The binder, a nanobody, covers a largely helical surface of a Cupriavidus protein containing a lysozyme inhibitor LprI N-terminal domain. Nonpolar side chains lie beside charged ones on this surface, and the nanobody meets them with both its CDR loops and its framework. All structures and binding changes here are computational predictions, not experimental observations.

Target: MTRIVRIALHTLASASLMFLSTAHATDIDCDPSATAANATQAQRLICESALFSMGYQRIYADQQRLLKARAITDADIAAFRKKRDRCDSASCLDTVFREWNAFASRARVP

Starting nanobody: EVQLVESGGGLVQPGGSLRLSCAASGFTGSIEGMGWFRQAPGQEREFVALIIWSSGRTDYSDSAKGRFTISRDNAKNTVYLQMNSLKPEDTGVYFCAAAVRSPDGSGSSSKLYWGQGTQVTVSS

A model of the two together, with the target as the first chain:
Amino acid sequence: MTRIVRIALHTLASASLMFLSTAHATDIDCDPSATAANATQAQRLICESALFSMGYQRIYADQQRLLKARAITDADIAAFRKKRDRCDSASCLDTVFREWNAFASRARVP
Amino acid sequence: EVQLVESGGGLVQPGGSLRLSCAASGFTGSIEGMGWFRQAPGQEREFVALIIWSSGRTDYSDSAKGRFTISRDNAKNTVYLQMNSLKPEDTGVYFCAAAVRSPDGSGSSSKLYWGQGTQVTVSS
Repeated sequence: MTRIVRIALHTLASASLMFLSTAHATDIDCDPSATAANATQAQRLICESALFSMGYQRIYADQQRLLKARAITDADIAAFRKKRDRCDSASCLDTVFREWNAFASRARVP
Repeated sequence: EVQLVESGGGLVQPGGSLRLSCAASGFTGSIEGMGWFRQAPGQEREFVALIIWSSGRTDYSDSAKGRFTISRDNAKNTVYLQMNSLKPEDTGVYFCAAAVRSPDGSGSSSKLYWGQGTQVTVSS
């Protein structure tokens, strides 16, 4: 249902927020009501910093594209999320993000 | 209320150029950075470029390097994307994103904002 609706709305170019939510959605939900229930310290740091939020939007989008291209695996994403969720500081997140971007650049087929 | 207004999209032939603009307004804090993402029908969103507001440092996707240039005008709170040597695979809706920090400085006051997108079509 949701996949069909998203595909149809992308082709119709409608500006409905509900039907374009995948343009900026990730596995982290920064809605205050949602984040309180299951947030790690790393997830709170990402949601509390707009620069980390934008940086994670890049990483998430790249992961989905590389996964579809079979350039990475679900295990690669899971390992990244494990490292991300162990962070308790901005410096740790910056390092984990930079390491992922380097890994993804090597995995990408030009 | 924070608004991001994109402009500059359109129809262009392969090899052509377009310049996208995105103006930020309605915020009470400071811009930390701005960037561009794009999405083609049936595809996942793709990172294109970002610029860090204080330093002017830029970063590009592999598909954008060498063809696209992101730049900013601090006085206008505006980010630009110069797109040269356009290819049919560059077709999609281009979304501006802005990282804005609230003036009160609380961690929960930082937010990421998105524009409604501008269509770029590269077709012969």

Numbering runs sequentially along each chain rather than by an antibody scheme. Residues belong to the binder unless marked as the target's.

Gly33Met, in CDR1, is predicted to underperform the starting design by a wide margin. Glycine only grazes target Leu51 and Met54, and the mutant cannot be placed reliably, so contacts offer no explanation. The starting design remains the current lead.

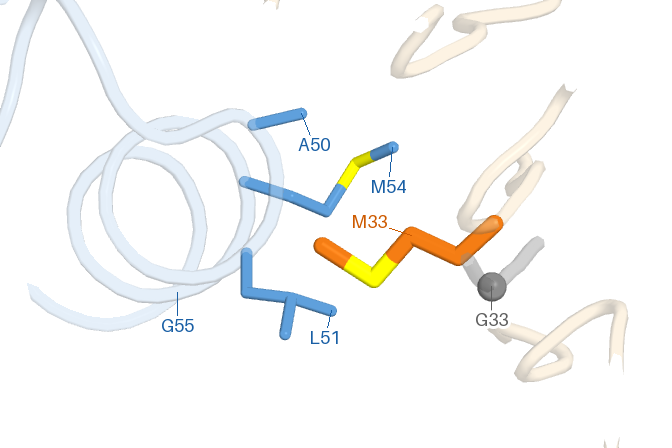
Gly33Met, with the old residue gray and the new one orange, near target Ala50, Leu51, Met54 and Gly55 in blue. Here and below, any dashes link polar atoms that lie close in one sampled model; only those that persist from model to model count as bonds in the text.

Against the current lead, the CDR3 mutant Ser102Val/Gly107Arg/Leu112Thr ranks far higher for predicted binding. Val102 gains a nonpolar contact with target Pro32, Thr112 meets target Gln57 where leucine met target Ser53 and Met54, and Arg107 sits near the like-charged target Arg44. The whole binder shifts, bringing Phe37 onto target Ala61 but breaking the salt bridge from Glu44 to target Lys68. No single mutation can take the credit, and all three carry forward.

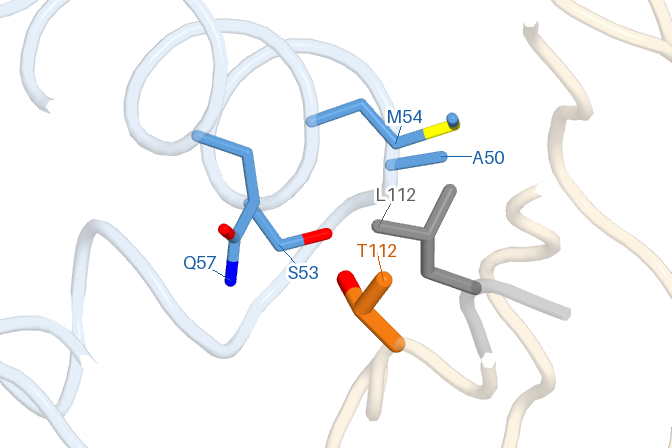
Leu112Thr beside target Ala50, Ser53, Met54 and Gln57.

Versus the current lead, Leu50Phe/Arg57Lys/Ser109Asp is expected to be a much weaker binder. In CDR2, position 50 still touches target Met54, while position 57 loses a faint contact with target Leu51. In CDR3, Asp109 lacks serine's hydrogen bond to the backbone of target Cys30, a plausible cost because a charged aspartate side chain cannot donate one.

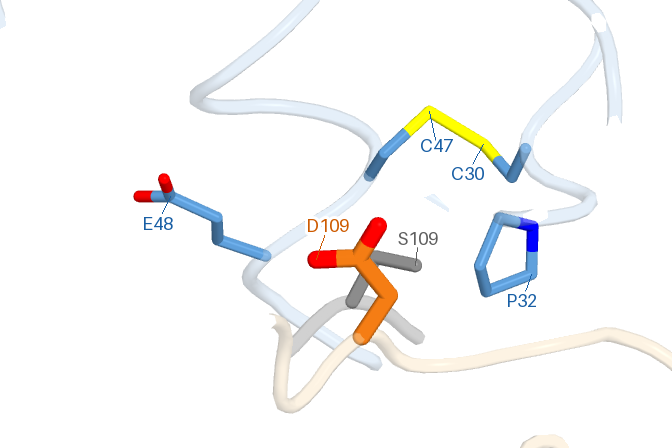
Ser109Asp with target Cys30, Pro32, Cys47 and Glu48.

Arg57Tyr/Thr112Ser is a large predicted loss for binding. Tyr57 gives up arginine's marginal contact with target Leu51, and Ser112 hardly reaches target Gln57, where threonine packed. Threonine's methyl group may matter, though the two mutations are not separated.

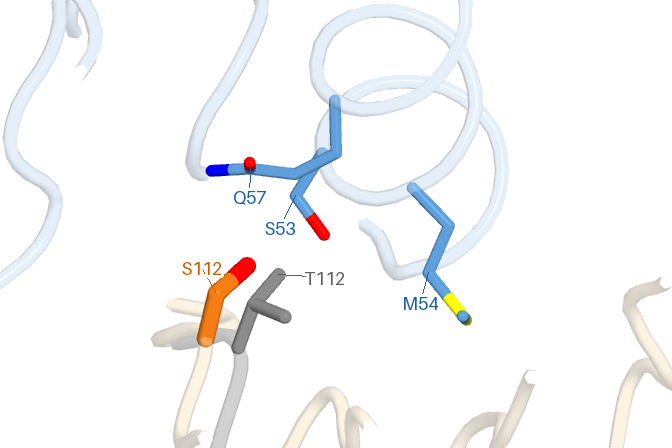
Thr112Ser near target Ser53, Met54 and Gln57.

Assessed again, now on the current lead, Gly33Met underperforms that design in predicted binding. Glycine skims target Ala50 and Met54, whereas methionine packs against target Leu51 and Met54. However, Leu50 and Ile52 of CDR2 lose their hold on this patch, which may offset the gain.

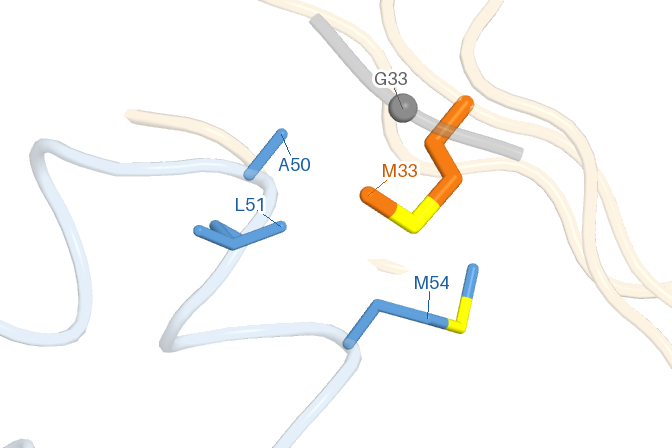
Gly33Met beside target Ala50, Leu51 and Met54.

Benchmarked against the current lead, Asp104Ile/Ser110Lys/Lys111Leu ranks far lower for modelled binding. It removes three polar CDR3 links: Asp104's hydrogen bond to target Thr35, Ser110's to target Ser53, and Lys111's salt bridge with target Asp31. No dependable binding arrangement emerges, perhaps because the replacements cannot reproduce these links.

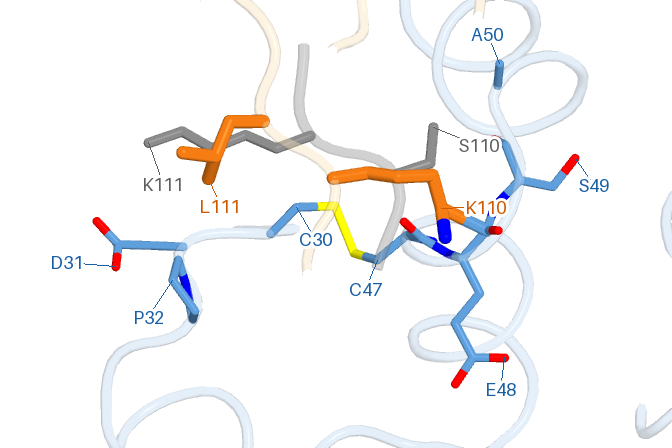
Ser110Lys and Lys111Leu with target Cys30 to Pro32 and Cys47 to Ala50.

Compared with the current lead, Gly33Met/Asp104Ser is predicted to be the stronger binder. Met33 covers the nonpolar target Ala50, Leu51 and Met54, a patch glycine scarcely reached. Ser104 stays on target Pro32 but drops the hydrogen bond to target Thr35. Since Gly33Met alone loses on the same background, Asp104Ser makes the difference when methionine is present, although the contacts do not clearly show why. Both mutations are kept.

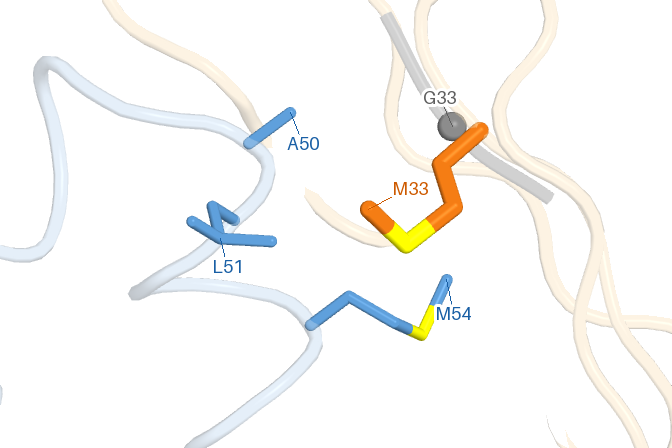
Gly33Met with target Ala50, Leu51 and Met54.

Val102Phe/Ser109Asp is a heavy loss for computed binding. Valine rests on target Pro32 and serine bonds to the backbone of target Cys30, but the mutant has no trustworthy placement. Added bulk and a missing hydroxyl are both possible causes.

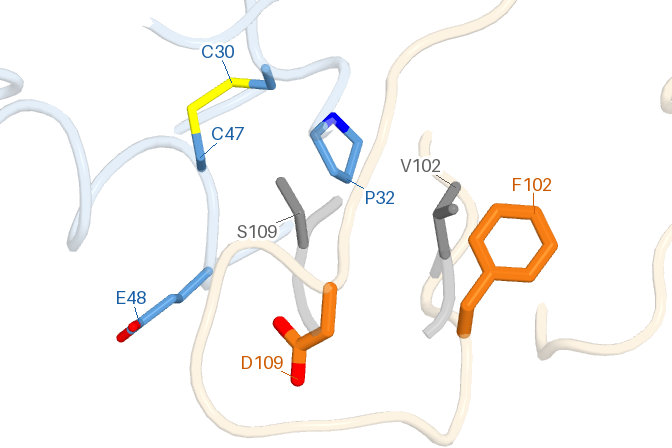
Ser109Asp and Val102Phe near target Cys30, Pro32, Cys47 and Glu48.

With Ser108Arg/Lys111Tyr/Thr112Gln, the binder is predicted to fall far short of the current lead. Ser108 only brushes target Glu48, but Lys111 pairs with target Asp31 and Thr112 lies against target Met54 and Gln57. The mutant's position on the target is uncertain, though neutral tyrosine could not keep the salt bridge.

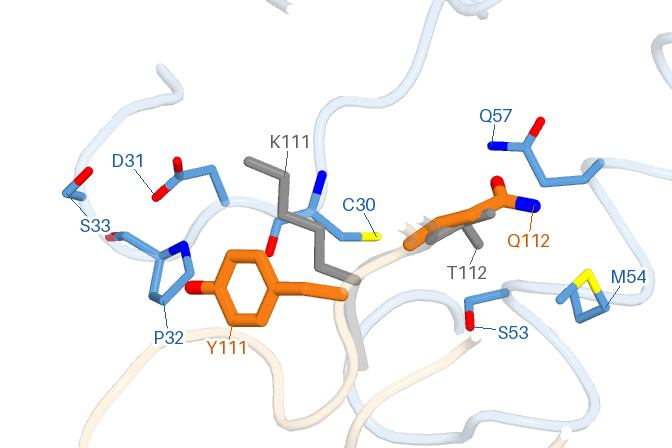
Thr112Gln and Lys111Tyr, laid onto the earlier design's pose, near target Cys30 to Ser33, Ser53, Met54 and Gln57.

Set against the current lead, Ser110Asn/Lys111Arg/Thr112Arg ranks much lower for predicted binding. Ser110 hydrogen-bonds to target Cys47 and Ser53, next to Lys111's salt bridge and Thr112's packing. Position 111 stays positive, yet no reliable complex results, suggesting that this closely fitted stretch cannot take three larger side chains at once.

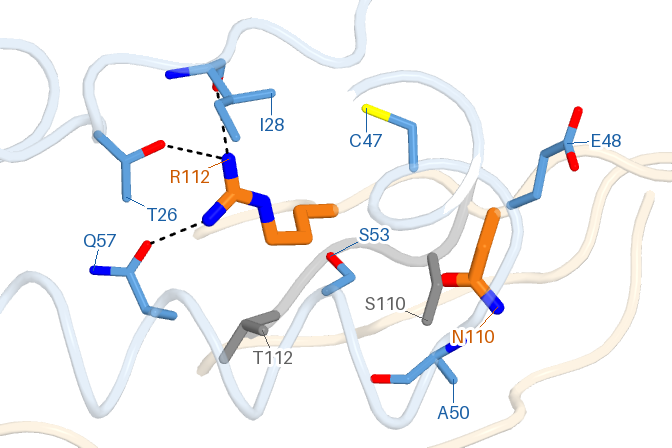
Ser110Asn and Thr112Arg among target Thr26, Ile28, Cys47, Glu48, Ala50, Ser53 and Gln57.

Versus the current lead, Pro103Tyr is modelled as the stronger binder. Proline has no stable contact and tyrosine merely grazes target Pro32, so direct packing explains little. Elsewhere, framework Phe37 gains target Met54 and Glu44 recovers its salt bridge with target Lys68. Replacing the rigid proline may let CDR3, and with it the framework, settle differently. This mutant becomes the current lead.

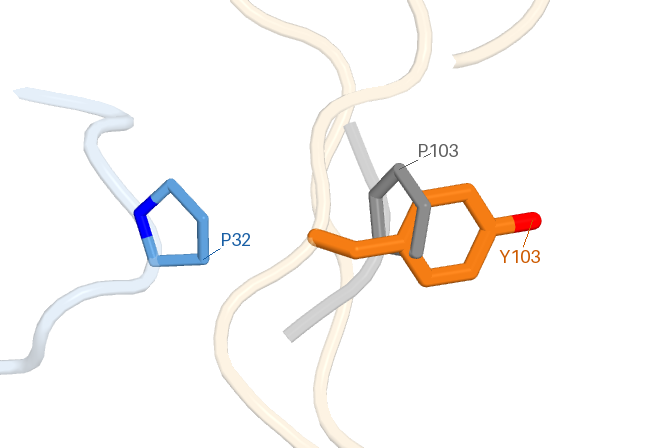
Pro103Tyr beside target Pro32.

Arg101Lys/Ser109Phe/Ser110Met is a predicted loss for binding. The three CDR3 positions give up hydrogen bonds to target Glu48, Cys30 and Ser53, respectively. Phe109 finds target Pro32 and Met110 retains the backbone bond to target Cys47, but nonpolar packing apparently does not repay the lost polar contacts.

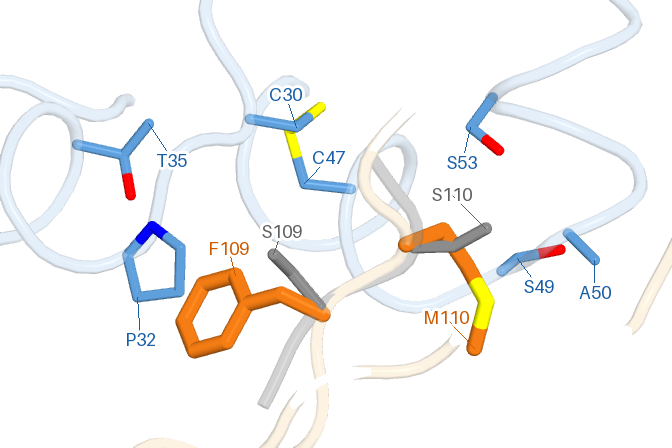
Ser110Met and Ser109Phe with target Cys30, Pro32, Thr35, Cys47, Ser49, Ala50 and Ser53.

Assessed together, Met33Gly, Val102Leu and Thr112Leu underperform the current lead in computed binding. Leu102 adds a contact with target Asp31 and Leu112 one with target Ser53, while Gly33 surrenders methionine's packing on target Ala50, Leu51 and Met54. That loss, along with the broken Glu44 salt bridge, may outweigh the additions.

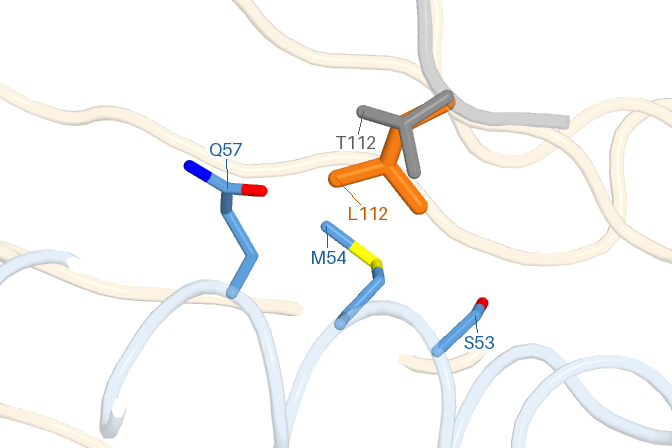
Thr112Leu, with the old binder laid onto the new pose, beside target Ser53, Met54 and Gln57.

Benchmarked against the current lead, Arg101Asp/Val102Asp ranks far lower for expected binding. Asp101 loses arginine's hydrogen bond to the backbone of target Glu48, and Asp102 hardly meets target Pro32, where valine packed. Carboxylates seem ill suited to a proline ring with acidic neighbours, even though Arg107 gains a salt bridge with target Glu48.

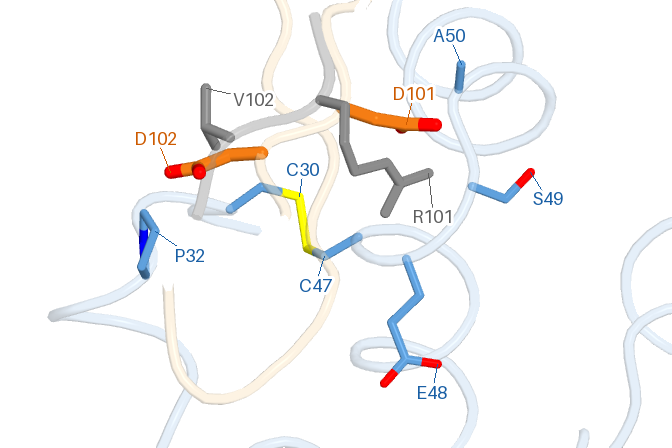
Arg101Asp and Val102Asp near target Cys30, Pro32 and Cys47 to Ala50.

Relative to the current lead, Val102Phe/Ser108Ile is predicted to bind much more weakly. Phe102 still touches target Pro32, and position 108 remains peripheral. Nearby, Arg101 loses its bond to target Glu48, Ser104 leaves target Pro32 and Ser109 leaves target Cys47, suggesting that the extra bulk unsettles CDR3.

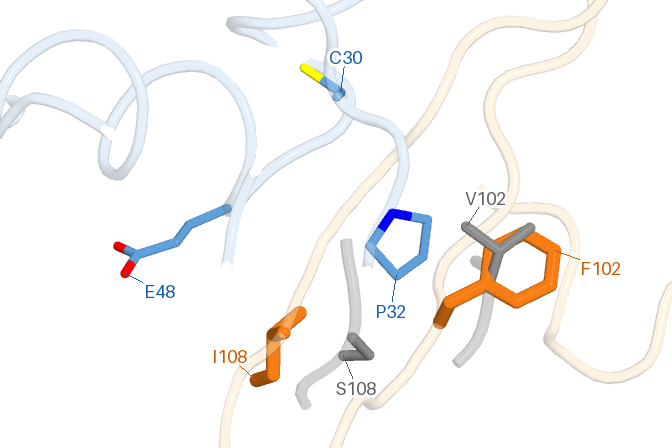
Val102Phe and Ser108Ile with target Cys30, Pro32 and Glu48.

Ala98Trp/Arg107Trp, both in CDR3, is a loss for modelled binding. Trp98 only skims target Met54, as alanine did, while Trp107 trades a faint touch on target Pro32 for packing on target Ala36 and Ala37. The cost may lie farther away, where Glu44 parts from target Lys68 and Leu50 from target Arg58.

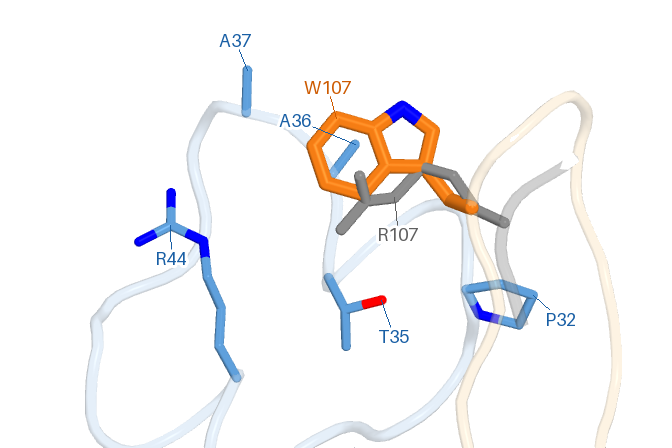
Arg107Trp near target Pro32, Thr35, Ala36, Ala37 and Arg44.

The best design overall carries Gly33Met, Ser102Val, Pro103Tyr, Asp104Ser, Gly107Arg and Leu112Thr. It is predicted to bind far better than the start, and its interface is modelled with confidence.

Final nanobody: EVQLVESGGGLVQPGGSLRLSCAASGFTGSIEMMGWFRQAPGQEREFVALIIWSSGRTDYSDSAKGRFTISRDNAKNTVYLQMNSLKPEDTGVYFCAAAVRVYSGSRSSSKTYWGQGTQVTVSS

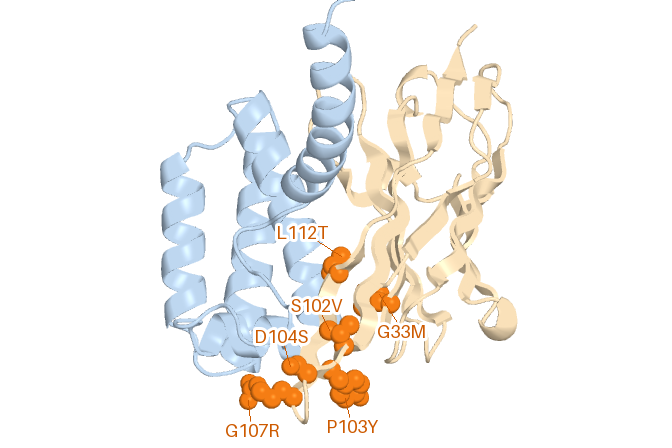
The final complex, with the target pale blue, the binder pale orange and side chains that differ from the start as orange spheres.

The predictions favor a binder that combines nonpolar packing with a closely fitted polar CDR3. Met33 covers target Ala50, Leu51 and Met54, though it succeeds only alongside Ser104. Position 102 appears to suit a compact nonpolar side chain against target Pro32, and tyrosine is preferred to proline at 103. Arg101, Ser109 and Ser110 supply hydrogen bonds, Lys111 pairs with target Asp31, and Thr112 fits against target Met54 and Gln57.

Outside these loops, the aromatic Phe37, Phe47 and Trp114 lie on the helical surface, while the acidic Glu44, Glu46 and Asp59 pair with target Lys68, Arg65 and Arg58, respectively. None of these is mutated, so their value is inferred from contacts alone.

The predictions disfavor designs with phenylalanine at 102, aspartate at 101, 102 or 109, or replacements within the final Ser109 to Thr112 stretch. Most of this evidence comes from combined mutations, so it applies more firmly to the combinations than to any one residue.